A phenylalanine sits in a loop at this binding site, with leucines on one side and a histidine and several acidic residues on the other. It belongs to the target, an OST-HTH/LOTUS domain protein from Actinomycetes, and the binder is a 68-residue helical miniprotein. All structures and outcomes here are computed rather than measured.

Target sequence: MTASVLKRTLLRKDPTFSESDHGYRTFGEVLRNLAERGIVELGTGPAAGDPEVSLPERDEAGDAFALVAAVVSESDGPSALSGLKNHLRKRRPDFSEKALGYRNFLQFCRAAAEAGAVTLRWDDDAEDYLVTT

Starting binder: PSLRRLREVREFLREFERIFRREARTPEDRQKYIIIAIIYYLFMFGDDEDLEDFVAELRRRFGEFFRQ

Folding the sequences together gives this model.
Amino acid sequence: MTASVLKRTLLRKDPTFSESDHGYRTFGEVLRNLAERGIVELGTGPAAGDPEVSLPERDEAGDAFALVAAVVSESDGPSALSGLKNHLRKRRPDFSEKALGYRNFLQFCRAAAEAGAVTLRWDDDAEDYLVTT
Amino acid sequence: PSLRRLREVREFLREFERIFRREARTPEDRQKYIIIAIIYYLFMFGDDEDLEDFVAELRRRFGEFFRQ
């Protein structure tokens, strides 16, 4: 849908809406801010200044699996599951497995292993899972 | 975010979900309403570090409707 259709729908639901209340000169500026952050995608619309607006189709879980694999591969040896989340947050402080739809970090790492990004192995000596690439 | 803010966001999501399920009938309508929720969150709660977390929660809750 176009930016104008989007704004009309928003004003129908909330007639008091105003982008200028938050320092934006135009509705297009709001959309460009969101697009720069990867939250929406802007495309060519039917008229200048009225772009097509859509949600990006992306594999956020797959991107997170790649990040875990990168963190693990930078270690000198296997990474213990119990400390891995803290190392991940040093690279990406806003990481949350719950935001990706997982109940806990172990479930997230099991999904990453199923996707082929890492290998999980229980280690009796460490009493923990070891994560390798 | 504070416990008060988390409760306010939860109430916002509940109200949005009620409207969304009632009114968003097509894939385009679903995208439109999700984008509107993001913009409304931005203006209700400000442009801070929690915006991306809110977007991720929407994808988690409404991911089944994101298929284009």

In the starting model, the binder's second helix lies along the site. Binder I35 and I36 meet target L6, while binder I39 and F43 meet that loop phenylalanine, F17. Around them, binder E23 pairs with target K13, and binder D47 and E52 with target R37. Every substitution is in the binder, and each mutant is compared with the running best, initially this starting design.

## Mutant 1: Y40→R

Y40→R, in the second helix, is expected to help. The tyrosine packs against target D14 and hydrogen-bonds to it, whereas the arginine rests on target L10. Nearby, binder I39 trades its contact with target L10 for one with L34. Arginine plausibly suits this spot because its hydrocarbon stem can cover a leucine while its positive tip stays near an aspartate, although this model shows no steady salt bridge. The substitution is carried forward into the running best.

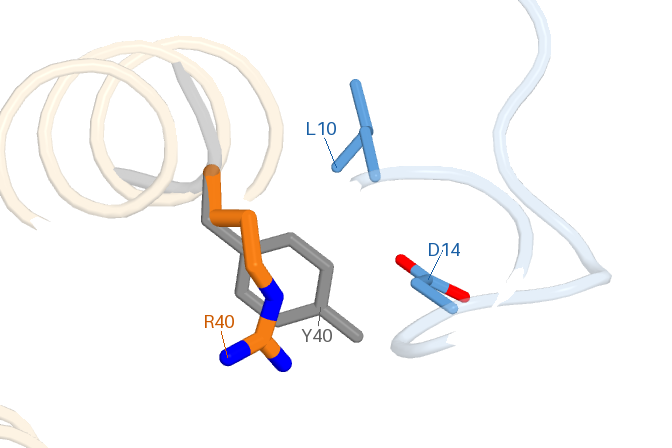
Y40→R beside target L10 and D14, with the old side chain in gray, the new one in orange and target residues in blue. Throughout, dashed lines are the polar contacts of just the one model drawn; a bond that most other predictions lack is treated as absent in the text.

## Mutant 2: R40→I

With R40→I, the change is expected to hurt. Isoleucine still packs on target L10, and binder E28 gains a hydrogen bond to the backbone of target M1. Covering L10 therefore seems insufficient, which points to arginine's reach or its charge near target D14 as the useful feature. R40 stays.

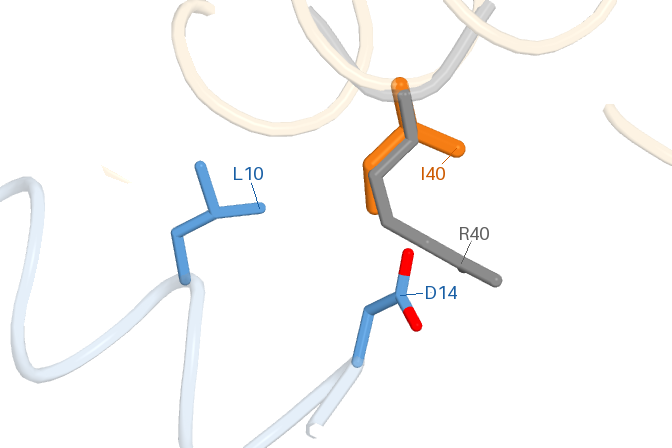
R40→I with target L10 and D14.

## Mutant 3: R40→Y + R67→Y

Together, R40→Y + R67→Y are expected to hurt. Tyrosine at 40 recovers its hydrogen bond to target D14 and gives up L10. In the binder's terminal loop, Y67 lies against target R58, losing the salt bridge that R67 makes with target E60. Mutant 1 already favors arginine over tyrosine at 40, so the reversion may be explanation enough, and the share due to position 67 is unknown. Neither is kept.

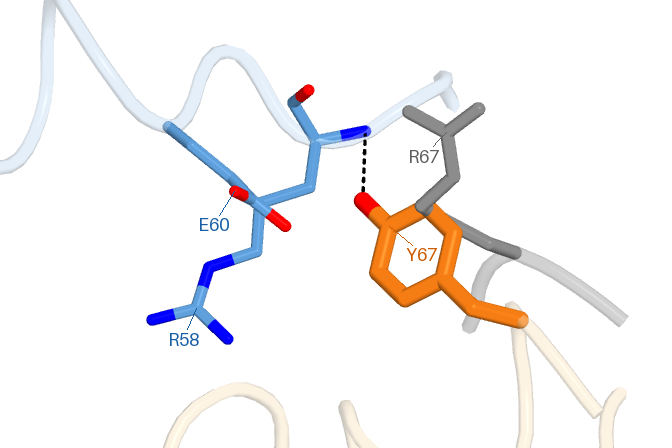
R67→Y with target R58 and E60.

## Mutant 4: I36→V

Shortening a second-helix side chain with I36→V is expected to make little difference. Isoleucine touches target L6, T9 and L10, and valine holds T9 and L10 but no longer reaches L6. Binder K32 also loses touch with target M1. A smaller branched hydrophobic residue apparently covers this face of the target helix well enough. With nothing gained, the running best retains I36.

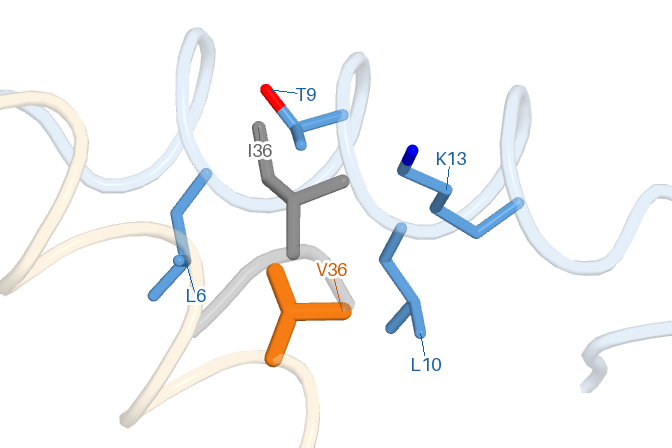
I36→V with target L6, T9, L10 and K13.

## Mutant 5: Q31→K

Q31→K, early in the second helix, is expected to be about neutral. Glutamine packs on target L55 and hydrogen-bonds to its backbone, while lysine preserves only the packing. Binder E28 meanwhile picks up a backbone hydrogen bond to target M1. Either the glutamine's bond is worth little or the new one offsets it. Q31 remains.

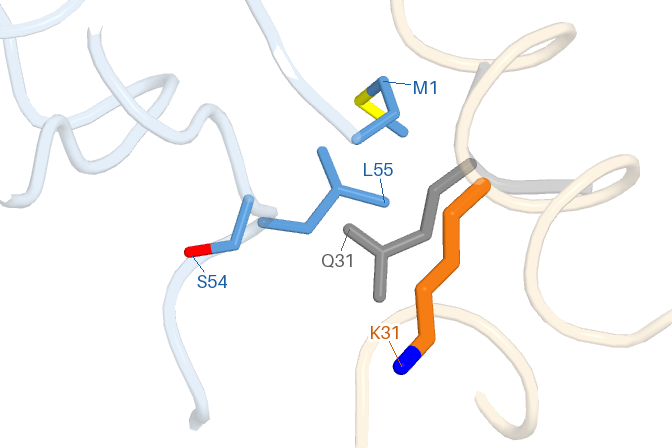
Q31→K with target M1, S54 and L55.

## Mutant 6: I36→E + F43→V

The pair I36→E + F43→V is expected to hurt. E36 leaves target L6, stays against T9 and L10, and forms a salt bridge with K13. Binder E23 loses its own bridge to K13, so the lysine merely changes partners. At the far end of the second helix, F43 spreads across target F17, E19, H22, Y24 and V30, but valine reaches only F17 and H22, with the backbone hydrogen bond to H22 intact.

Both a charge beside a leucine and a poorly filled pocket are plausible costs, and this mutant cannot separate them. Both substitutions are dropped.

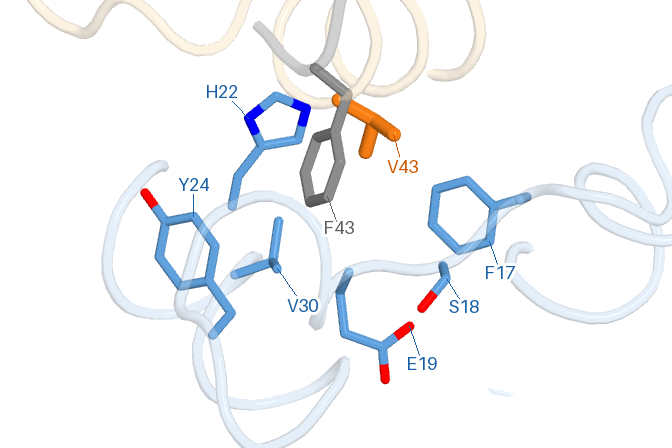
F43→V with target F17, S18, E19, H22, Y24 and V30.

## Mutant 7: L42→Y + F43→E

L42→Y + F43→E is expected to hurt badly. Binder L42 only grazes the target, and the larger tyrosine settles on target V30 and L34, while binder I39 loses L34. Glutamate at 43 still touches target F17 and H22 but gives up E19, Y24, V30 and the backbone hydrogen bond. It also brings a negative charge close to target D14 and D21.

Repulsion on top of lost aromatic packing is the likeliest explanation, though a contribution from Y42 cannot be excluded. The running best is unchanged.

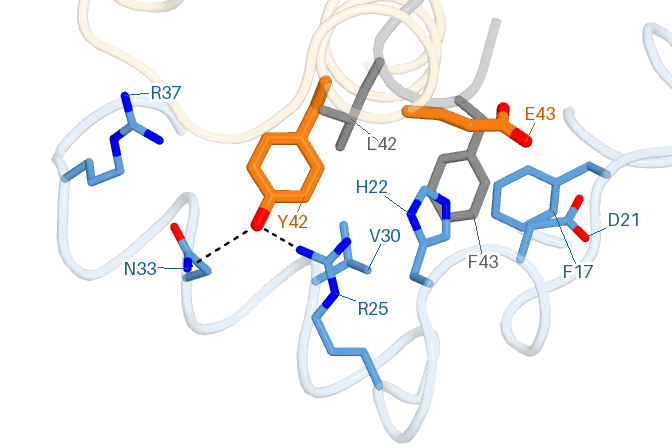
L42→Y + F43→E with target F17, D21, H22, R25, V30, N33 and R37.

## Mutant 8: I39→Y + R60→H

Combining I39→Y + R60→H is expected to hurt. Binder I39 nestles among target F17, F27 and L34. Tyrosine keeps both phenylalanines and exchanges L34 for L10 and V30, but binder F43 now loses target E19, Y24 and V30. Position 60, in the third helix, makes no lasting target contact with either side chain.

The larger ring may crowd F43 out of its place, a loss that new polar contacts from binder D47 and R59 do not appear to repay. That reading is tentative with two changes present. Neither goes forward.

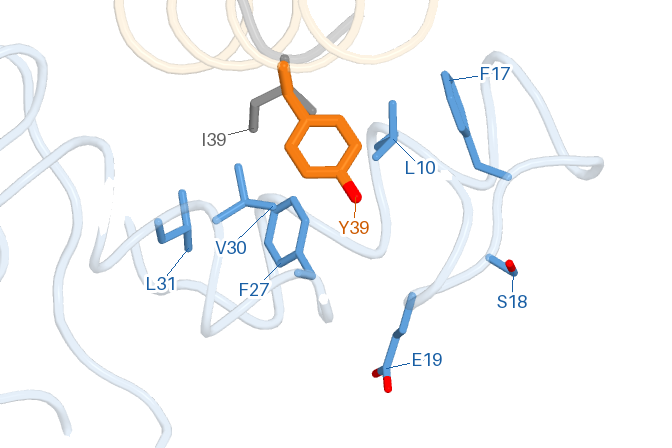
I39→Y with target L10, F17, S18, E19, F27, V30 and L31.

## Mutant 9: I38→F + R59→Y

No real change is expected from I38→F + R59→Y. Binder position 38, in the second helix, packs on target I39 as either isoleucine or phenylalanine. In the third helix, R59 only brushes target P56 and R58, and tyrosine lies against R58. Binder L51 also gains contact with target R37. This side of the interface seems to have room for aromatic rings without rewarding them, and the pair is not adopted.

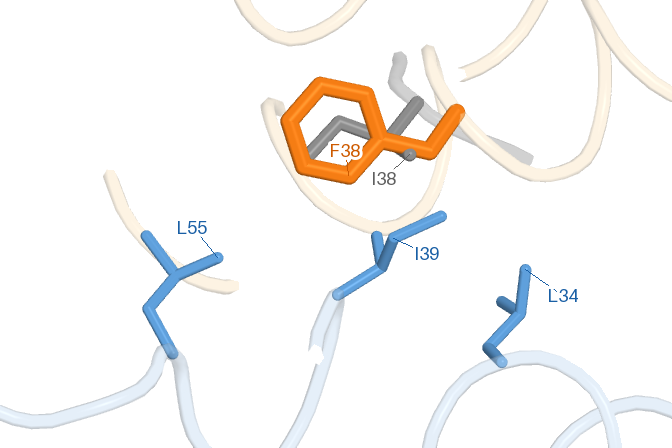
I38→F with target L34, I39 and L55.

## Mutant 10: K32→A + F43→L

K32→A + F43→L is expected to leave binding much as it is. In the second helix, alanine at 32 keeps the lysine's contact with target M1 but loses T9. Leucine at 43 retains target F17, H22, Y24 and the backbone hydrogen bond, giving up E19 and V30. Binder I39 takes over V30, and binder L42 takes over target L34.

Leucine may be large enough to stand in for the ring when its neighbors adjust. Alternatively, a gain from one substitution could hide a loss from the other. The running best stays as it is.

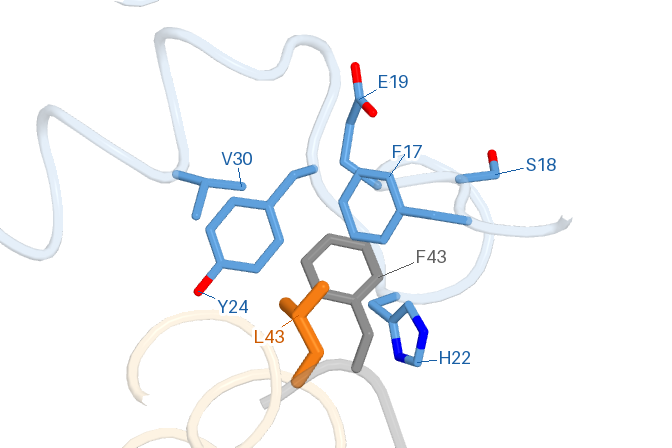
F43→L with target F17, S18, E19, H22, Y24 and V30.

## Mutant 11: E8→R + K32→A

The combination E8→R + K32→A is expected to help. Position 8, in the first helix, has no steady target contact before or after. A32 again touches target M1 and leaves T9, and binder E28 gains a hydrogen bond to the M1 backbone.

These contacts do not explain the gain well, since the same E28 bond appears in mutants 2 and 5 without an improvement. Alanine may favor the helix, or the charge reversal at 8 may act at a distance, but neither is tested alone. Both are carried forward, joining R40 in the running best.

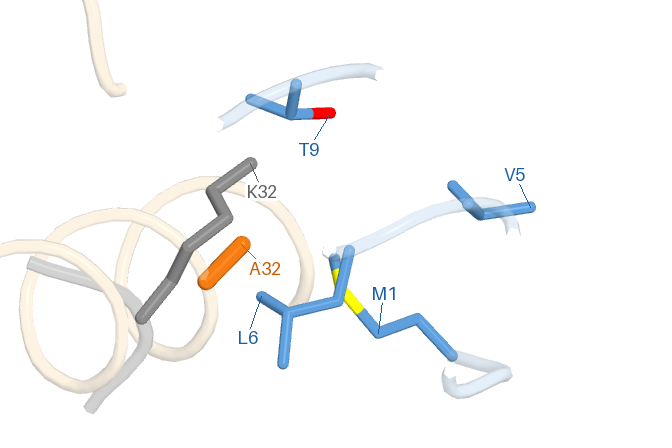
K32→A with target M1, V5, L6 and T9.

## Mutant 12: G46→H

In the loop after the second helix, G46→H is expected to hurt. Glycine hardly meets target H22, whereas histidine packs against it and forms a hydrogen bond. The salt bridge to target R37 also passes from binder D47 to D48. Glycine allows backbone angles that other residues resist, so a strained or rearranged loop may cost more than the new contact returns. G46 is retained.

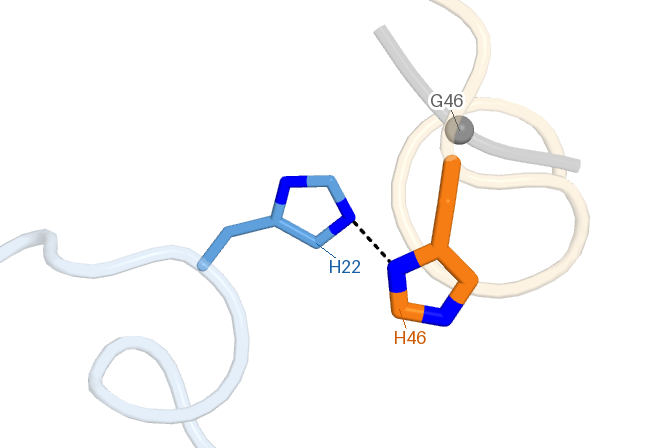
G46→H with target H22.

## Mutant 13: F66→I

F66→I, in the terminal loop, is expected to have little effect. Both side chains rest on target L55. Binder Q31 gains contact with target S54, binder I35 with target V53, and binder R59 with the backbone of target P56, all without a clear benefit. An aromatic ring seems unnecessary for covering L55, but the running best keeps F66.

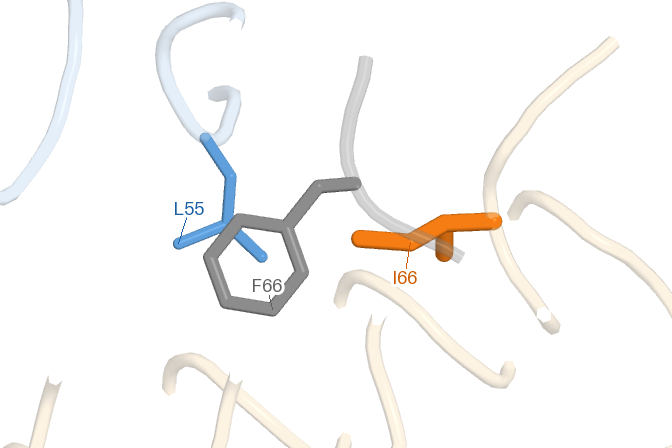
F66→I with target L55.

## Mutant 14: I19→V + R59→S

I19→V + R59→S is expected neither to help nor to hurt. Position 19, in the first helix, just skims target K13 in both forms. Serine at 59 replaces arginine's glancing contacts with a hydrogen bond to target R58. Such a bond at the rim probably competes with water and adds little. The pair is set aside.

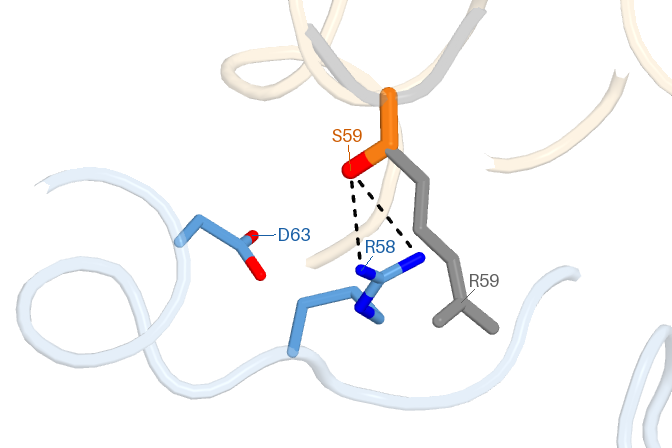
R59→S with target R58 and D63.

## Mutant 15: A56→R + F66→Y

For A56→R + F66→Y, the expected outcome is essentially a tie. Position 56, in the third helix, stays clear of the target. Y66 keeps the contact with target L55 and extends to P56. As in mutant 13, the exact side chain covering L55 seems to matter little. Neither substitution is taken up.

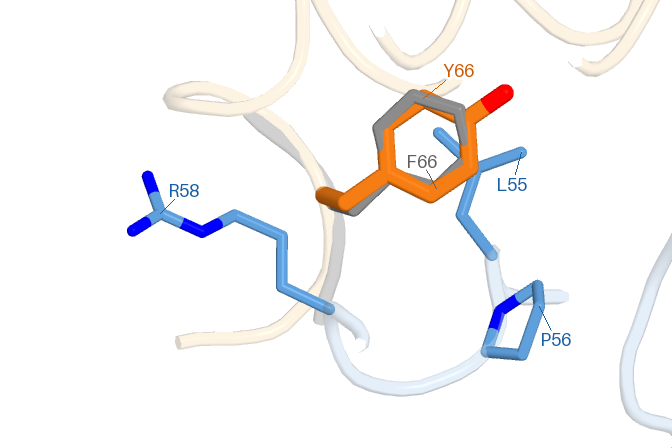
F66→Y with target L55, P56 and R58.

## Mutant 16: I36→S + A56→R

I36→S + A56→R is expected to hurt. Serine touches only target L10, leaving L6 and T9, and binder A32 and Y33 pick up T9. Binder R40 loses the salt bridge it makes with target D14 in the running best, and binder D48 replaces D47 and E52 at target R37.

R56 again makes no steady contact and is tolerated in mutant 15, so serine is the likelier cause. Together with the valine and glutamate mutants, this suggests that position 36 needs hydrophobic bulk. Both changes are discarded.

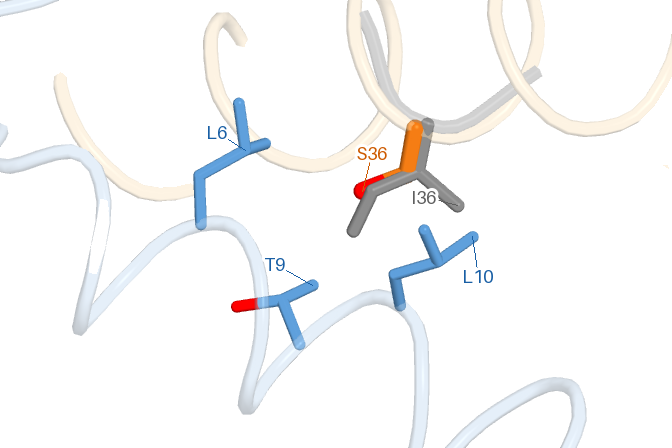
I36→S with target L6, T9 and L10.

## The final design

The best design overall is mutant 11, carrying E8→R + K32→A + Y40→R. It is predicted to bind far better than the starting design, and its interface is modelled with confidence.

Final binder: PSLRRLRRVREFLREFERIFRREARTPEDRQAYIIIAIIRYLFMFGDDEDLEDFVAELRRRFGEFFRQ

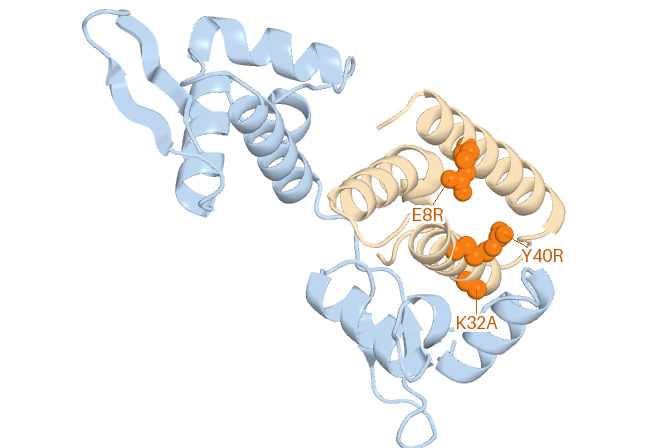
The final complex, with the target in pale blue, the binder in pale orange and the side chains that differ from the start as orange spheres.

## What this target wants

The predictions favor a helix with a continuous hydrophobic face. Binder I35 covers target L6, V40, S54 and L55, and position 36 needs a residue such as isoleucine or valine against target T9 and L10. Binder I39 fits among target F17, F27 and L34. Position 43 suits phenylalanine, or possibly leucine, against target F17, H22 and Y24.

Beside that face, arginine at 40 is favored over tyrosine and isoleucine, lying on target L10 and pairing with D14 in the final model. Binder E23 pairs with target K13, and binder D47 and E52 with target R37. R8 and A32 are favored as a pair, for reasons that remain unclear, while positions 31, 38, 59 and 66 appear tolerant.

The predictions argue against replacing the loop glycine at 46 with histidine. With less certainty, because these come from paired substitutions, they disfavor polar residues at 36, tyrosine at 39 and valine at 43. The strongest warning is against the mutant that places a negative charge at 43, close to target D14 and D21.